Student: The target is a bacterial VOC family protein.

Target sequence: MPAQLNHTIVWCHDKMQSSAFVADILGLPAPRQFMHFQVVDLDNGVSLDFMEKEGDVALQRYAFLIGEDEFDTVFERISAAGPYWADPPCSKPGEINRHDGGRGVYFADPNGHLLEVITRPYG

Starting nanobody, numbered sequentially along the chain: EVQLVESGGGLVQAGGSLRLFCAASGFPVEFYNMAWLRQAPGKRREWVALITPAGYISYAKSVKDRFTISRDNAKNTVSLQMNSLKPEDTAIYFCAKRDISDPGAALSWGQGTQVTVSS

This is the structural model for those sequences.
Amino acid sequence: MPAQLNHTIVWCHDKMQSSAFVADILGLPAPRQFMHFQVVDLDNGVSLDFMEKEGDVALQRYAFLIGEDEFDTVFERISAAGPYWADPPCSKPGEINRHDGGRGVYFADPNGHLLEVITRPYG
Amino acid sequence: EVQLVESGGGLVQAGGSLRLFCAASGFPVEFYNMAWLRQAPGKRREWVALITPAGYISYAKSVKDRFTISRDNAKNTVSLQMNSLKPEDTAIYFCAKRDISDPGAALSWGQGTQVTVSS
Repeated sequence: MPAQLNHTIVWCHDKMQSSAFVADILGLPAPRQFMHFQVVDLDNGVSLDFMEKEGDVALQRYAFLIGEDEFDTVFERISAAGPYWADPPCSKPGEINRHDGGRGVYFADPNGHLLEVITRPYG
Repeated sequence: EVQLVESGGGLVQAGGSLRLFCAASGFPVEFYNMAWLRQAPGKRREWVALITPAGYISYAKSVKDRFTISRDNAKNTVSLQMNSLKPEDTAIYFCAKRDISDPGAALSWGQGTQVTVSS
């Protein structure tokens, strides 16, 4: 079987807030508790395991592939949550991109992580 | 060109208050993670407070409930209100712009402002 990502940790200041933010934006089921994590299950079987830490949280990037038919609904939630950009680093504010024949947009999570939704993989 | 200029530092007695200001130019503060850092003599630079583009705020445990970060988008400034100051808060305080697009990228920060808390 080819290697597949199964899960990863998302470090955060507040796991309830951070996991709920991602689940709400993406229209996913409410986070579930597993051990010390709040877990967001993605539709491809990958889980995001939100773990609190004290002190500075090193910024990370997370990109989510979604359907074209889902983009408008997800984008409405992104735009209601705060600033968004077509390109990094925070360039073309208030715009989306159309790279690679799809649509994409960047936004920040409550920890300052850079999140992105795209409808077609880059490259 | 990105520039960050800290001000408002000084000498204050323990239990006192001080307000730091960070004037930013070359970018809108509301689109970036903005942070306060500090460095005490002989110690490593440590994180103090964060405000994100969407307005989420977090603090280091050592300053929580005593310090308040705020942002004024119209003036393009970030502030740090410091109450109940302790001698251990003595440090050079830096305002920092964190690049949201590259978590490993170097921080941009100012020259800092000295805060000295006497007992």

All structures and binding effects here are computed, not measured.

The first trial is Y56M+I100F. What does it do?

Tutor: The binder's Tyr56, in CDR2, lies against target Gln17 and Pro110, and its Ile100, in CDR3, meets target Leu114. With both swaps it is far less likely to bind, by the model, so the start remains the reference. No reliable pose emerges. Losing one ring or having to fit another could be responsible.

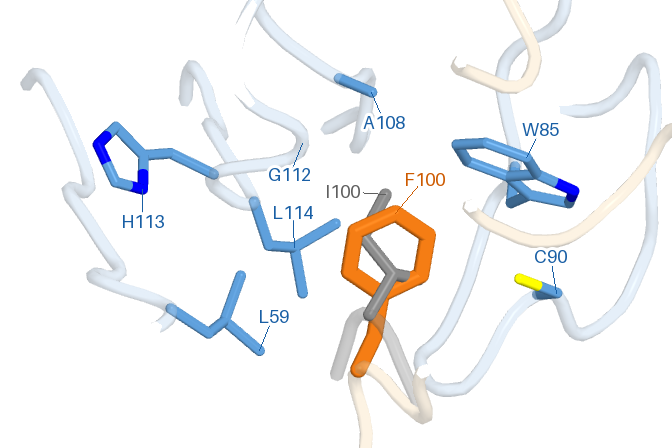
I100F, with the old side chain gray, the new one orange and target residues, including Leu59, Trp85 and Leu114, blue. Here and below, any dashes link polar atoms that lie close in one sampled model; the text counts only contacts that most of the models share.

Student: What about P53V, in CDR2?

Tutor: Pro53 rests on the target's Pro83, Trp85 and Ala108. The variant ranks lower and cannot be placed with confidence. Valine is similar in size but restrains the backbone less, which may matter in this sequence.

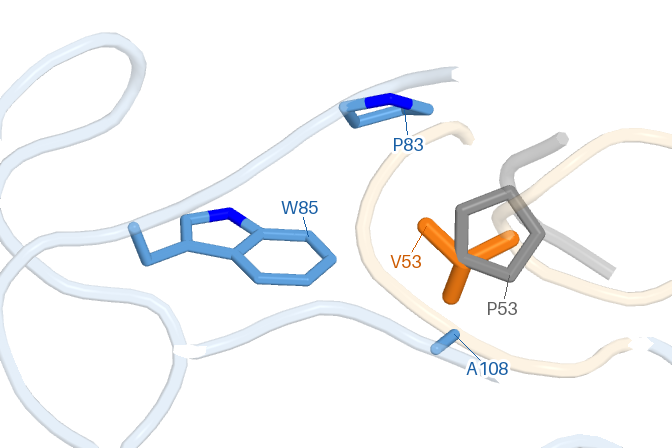
P53V beside target Pro83, Trp85 and Ala108.

Student: How does A54L+S101W fare?

Tutor: Ala54, in CDR2, only grazes target Ala81, Gly82 and Pro83, while Ser101, in CDR3, touches target Pro89. The pair gives a better predicted binder, which becomes the reference.

Leu54 reaches target Phe21, Ala108, Asp109 and Pro110. Trp101 spreads over target Trp85, Asp87 through Cys90, Tyr106 and Leu114, and its backbone hydrogen-bonds to target Arg61. Binder Thr52 gains a hydrogen bond to the target backbone at Pro110, and binder Asn33 moves its own from target Gly112 to Asn111. Burying more nonpolar surface probably helps, though neither swap is isolated.

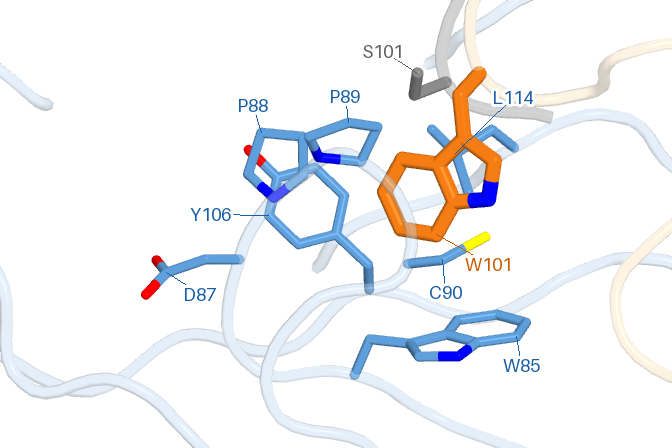
S101W with target Trp85, Pro89, Tyr106 and Leu114.

Student: And L54M on that reference?

Tutor: Leu54 occupies the patch around target Phe21 and Ala108. Predicted affinity is lower with methionine, so leucine stays. Met54 keeps the same neighbors and adds target Ala81, but binder Thr52 loses its packing and hydrogen bond with target Pro110. Branched leucine may fit more snugly than a flexible chain.

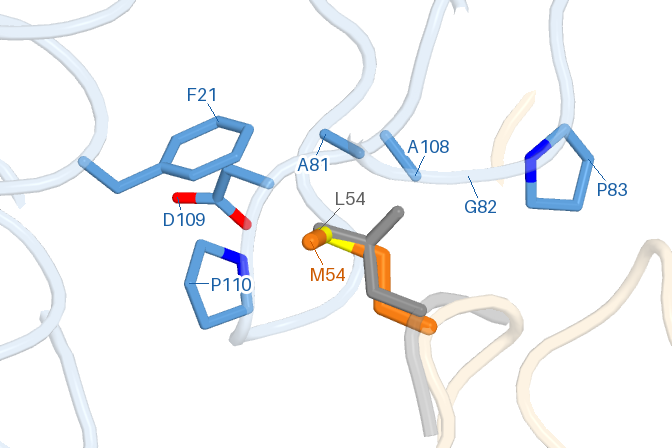
L54M among target Phe21, Ala81, Ala108 and Pro110.

Student: What happens with P53Y?

Tutor: In the reference, Pro53 contacts target Ala108. Tyrosine makes a much poorer predicted binder, with no dependable pose. Its large ring may find too little room against the target.

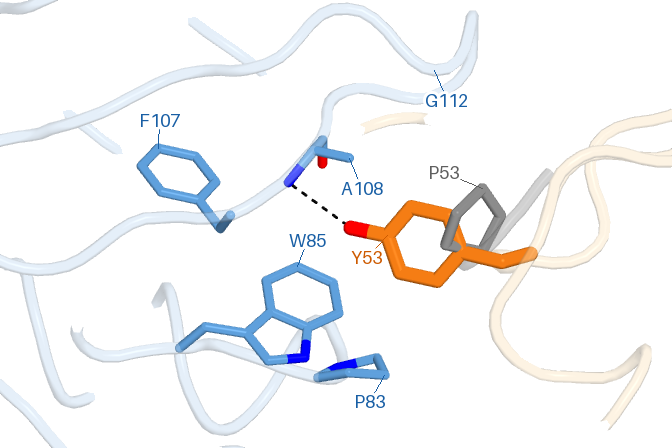
P53Y near target Pro83, Trp85 and Ala108.

Student: What does Y32D+W101Y do?

Tutor: Tyr32, in CDR1, leans on target Cys90, and Trp101 covers the target surface around Trp85 and Pro89. This trial ranks far below the reference, and its placement is uncertain. A charge beside a mostly nonpolar patch could be costly, as could the smaller ring at binder position 101.

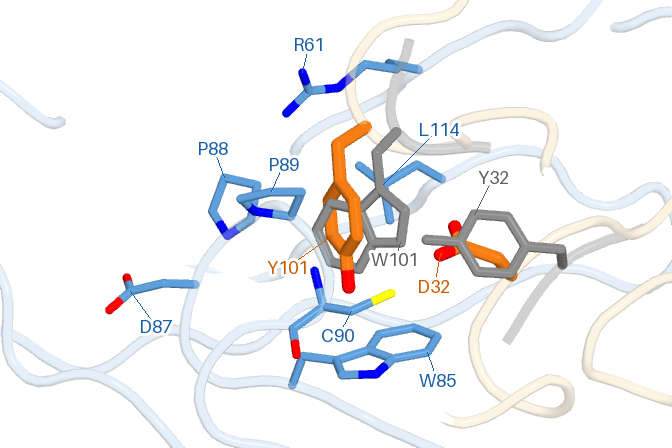
Y32D+W101Y with target Arg61, Trp85, Pro89 and Cys90.

Student: How about Y32F+S58M+R98E?

Tutor: Tyr32 touches target Cys90, and Ser58, in CDR2, touches target His13. Arg98, in CDR3, forms a salt bridge with target Asp56 and lies along target Leu59. The combination is predicted to bind far worse and has no settled pose. Glutamate would put a negative charge opposite Asp56, so repulsion is plausible, but the other swaps may contribute.

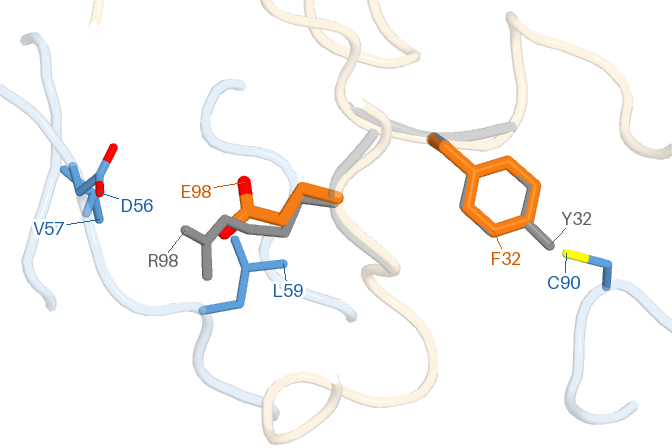
Y32F and R98E with target Asp56, Val57, Leu59 and Cys90.

Student: And R98T+W101V?

Tutor: These replace the arginine paired with target Asp56 and the tryptophan lying over target Trp85 and Pro89. Predicted affinity is much lower, and the new contacts cannot be trusted. Threonine cannot make the salt bridge, and beta-branched valine might disturb the backbone hydrogen bond to target Arg61. The trial cannot separate those effects.

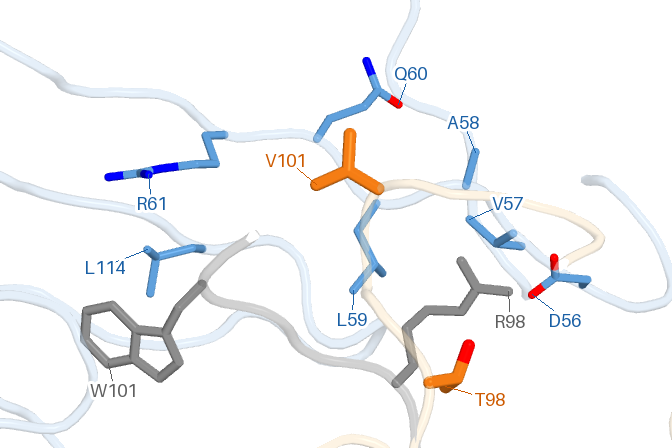
R98T+W101V laid onto the earlier design's pose, with target Asp56, Leu59 and Arg61.

Student: What comes of F31Y+P53V+W101S?

Tutor: Phe31, in CDR1, sits on target Pro83, Trp85, Cys90 and Pro93. Pro53 meets target Ala108, and Trp101 has its broad footprint around target Pro89. This variant is more likely to bind, by the model, and all three swaps enter the reference.

Tyr31 keeps the same partners, and Val53 touches target Pro83 as well as Ala108. Ser101 retains only the contact with target Pro89 and the backbone bond to target Arg61, while binder Ile100 regains target Leu114. Tryptophan is therefore dispensable here. Since P53V alone ranks lower in the starting sequence, either its effect depends on its neighbors or the other swaps outweigh it.

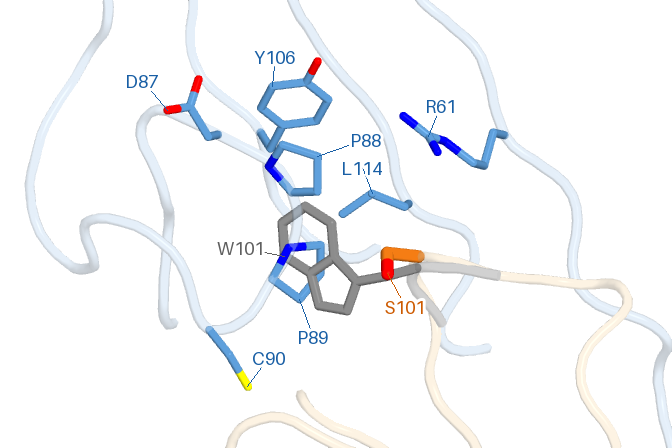
W101S with target Arg61, Pro89, Tyr106 and Leu114.

Student: Where does E30D+Y31A+Y56L land?

Tutor: Glu30, in CDR1, just brushes target Pro83. Tyr31 covers the patch around target Trp85, and Tyr56 lies on target Gln17 and Pro110. The variant ranks far lower, without a convincing pose. Removing two aromatic rings seems a likelier cause than shortening a peripheral acid.

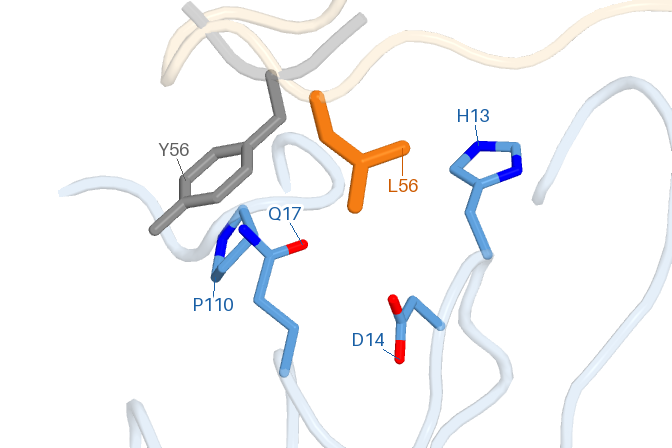
Y56L near target His13, Gln17 and Pro110.

Student: What about P103V by itself?

Tutor: Pro103, in CDR3, nestles against target Leu59 and Arg61. With valine, the design is predicted to bind much worse. Val103 makes no lasting contact, binder Tyr31 loses target Pro83, and binder Leu50 loses target His13. Proline may hold CDR3 in a shape that seats the wider interface.

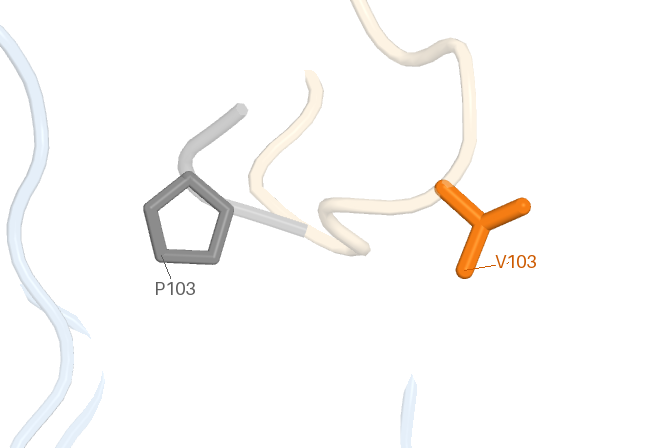
P103V, with the old binder laid onto the new pose.

Student: And T52N, in CDR2?

Tutor: Thr52 touches target Pro110 and Asn111 and hydrogen-bonds to the backbone of that proline. Asparagine leaves the design far less likely to bind, by the model, with no clear placement. Although also polar, it has a different reach and lacks threonine's methyl group, so it may fail to match this loop.

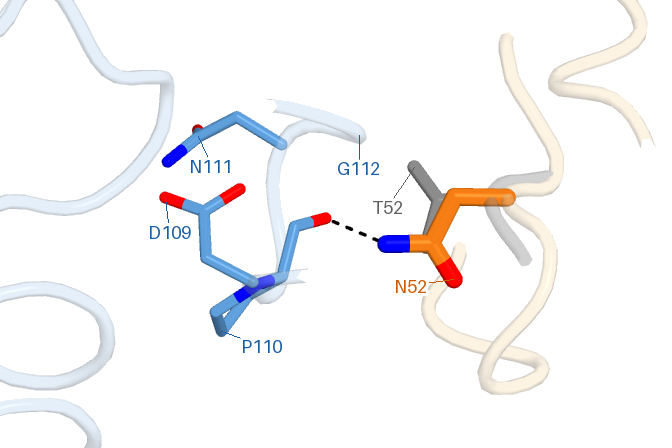
T52N beside target Asp109, Pro110, Asn111 and Gly112.

Student: How does Y56D compare with the reference?

Tutor: The ring of Tyr56 rests against target Gln17 and Pro110. Predicted affinity is far lower after the swap. Asp56 hydrogen-bonds to target Gln17 and still touches Pro110, but binder Thr52 loses its hold on that proline. The new polar contact apparently cannot replace the ring's packing, and partly burying a charge may add a cost.

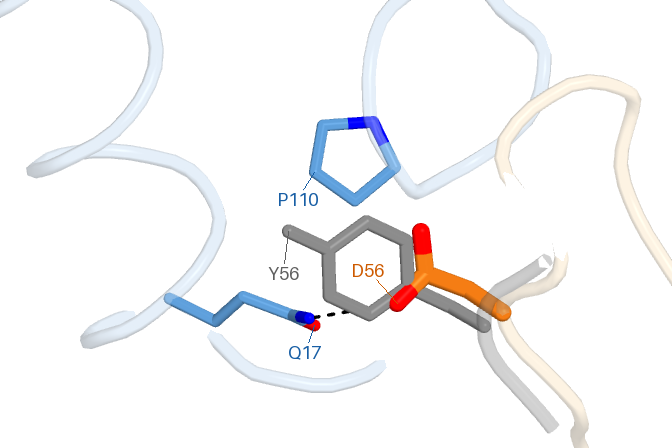
Y56D with target Gln17 and Pro110.

Student: What is the effect of L54F+I100Y?

Tutor: Leu54 sits by target Phe21 and Ala108, while Ile100 contacts target Leu59, Trp85, Gly112 and Leu114. The result is a far poorer predicted binder whose pose is unresolved. Either site may be too tight for a rigid ring.

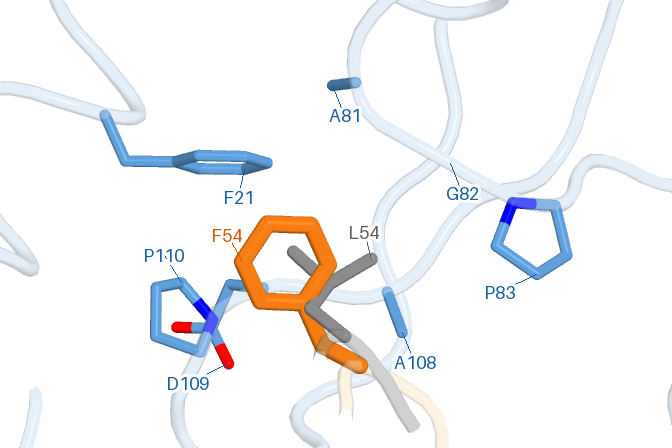
L54F among target Phe21, Pro83, Ala108 and Pro110.

Student: And L107Y, in CDR3?

Tutor: Leu107 has no consistent contact with the target. The tyrosine variant ranks higher and becomes the reference. Tyr107 hydrogen-bonds to target Asp56, already the partner of binder Arg98. Its longer, hydroxyl-tipped side chain probably helps by offering a bond that leucine cannot.

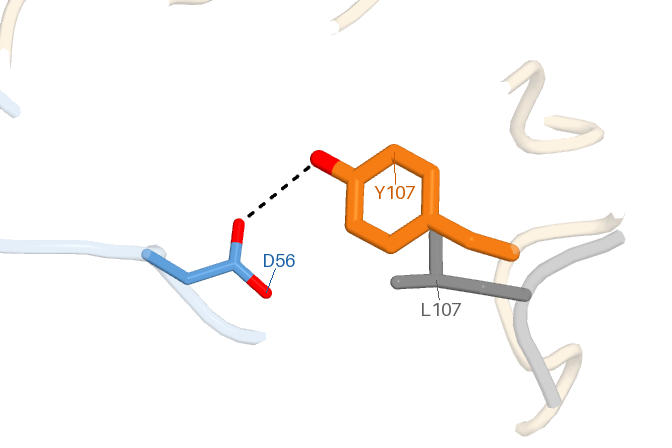
L107Y with target Asp56.

Student: Which design is best overall?

Tutor: That reference, which differs from the start by F31Y+P53V+A54L+L107Y. It is predicted to bind far better than the start, with a confidently modelled interface.

Its sequence: EVQLVESGGGLVQAGGSLRLFCAASGFPVEYYNMAWLRQAPGKRREWVALITVLGYISYAKSVKDRFTISRDNAKNTVSLQMNSLKPEDTAIYFCAKRDISDPGAAYSWGQGTQVTVSS

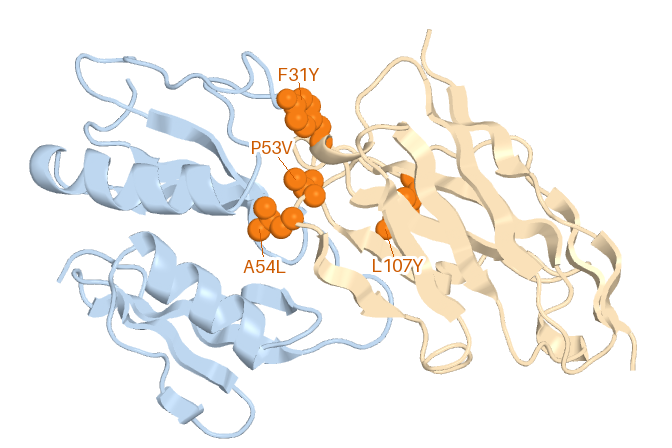
The final complex, with the target pale blue, the binder pale orange and side chains that differ from the start as orange spheres.

Student: So what does this target want from a binder?

Tutor: The predictions favor aromatic rings at binder position 31, over target Pro83, Trp85 and Pro93, and at 56, against target Gln17 and Pro110. They favor aliphatic side chains nearby: leucine at 54 by target Phe21, isoleucine at 100 by target Leu114, and something compact at 53. Binder Pro103 suits target Leu59 and Arg61, and serine suffices at 101, where the backbone makes the hydrogen bond.

On the polar side, they favor binder Asn33 and Thr52 bonding to the target backbone at Asn111 and Pro110, and binder Arg98 and Tyr107 converging on target Asp56. Framework Lys61 also pairs with target Glu54, though no trial tests it.

The single swaps to avoid, by the model, are T52N, P53Y, Y56D, P103V and, less severely, L54M. Removing Arg98, stripping the ring from position 31 or adding one at 100 also looks unfavorable, but that evidence comes only from combined swaps.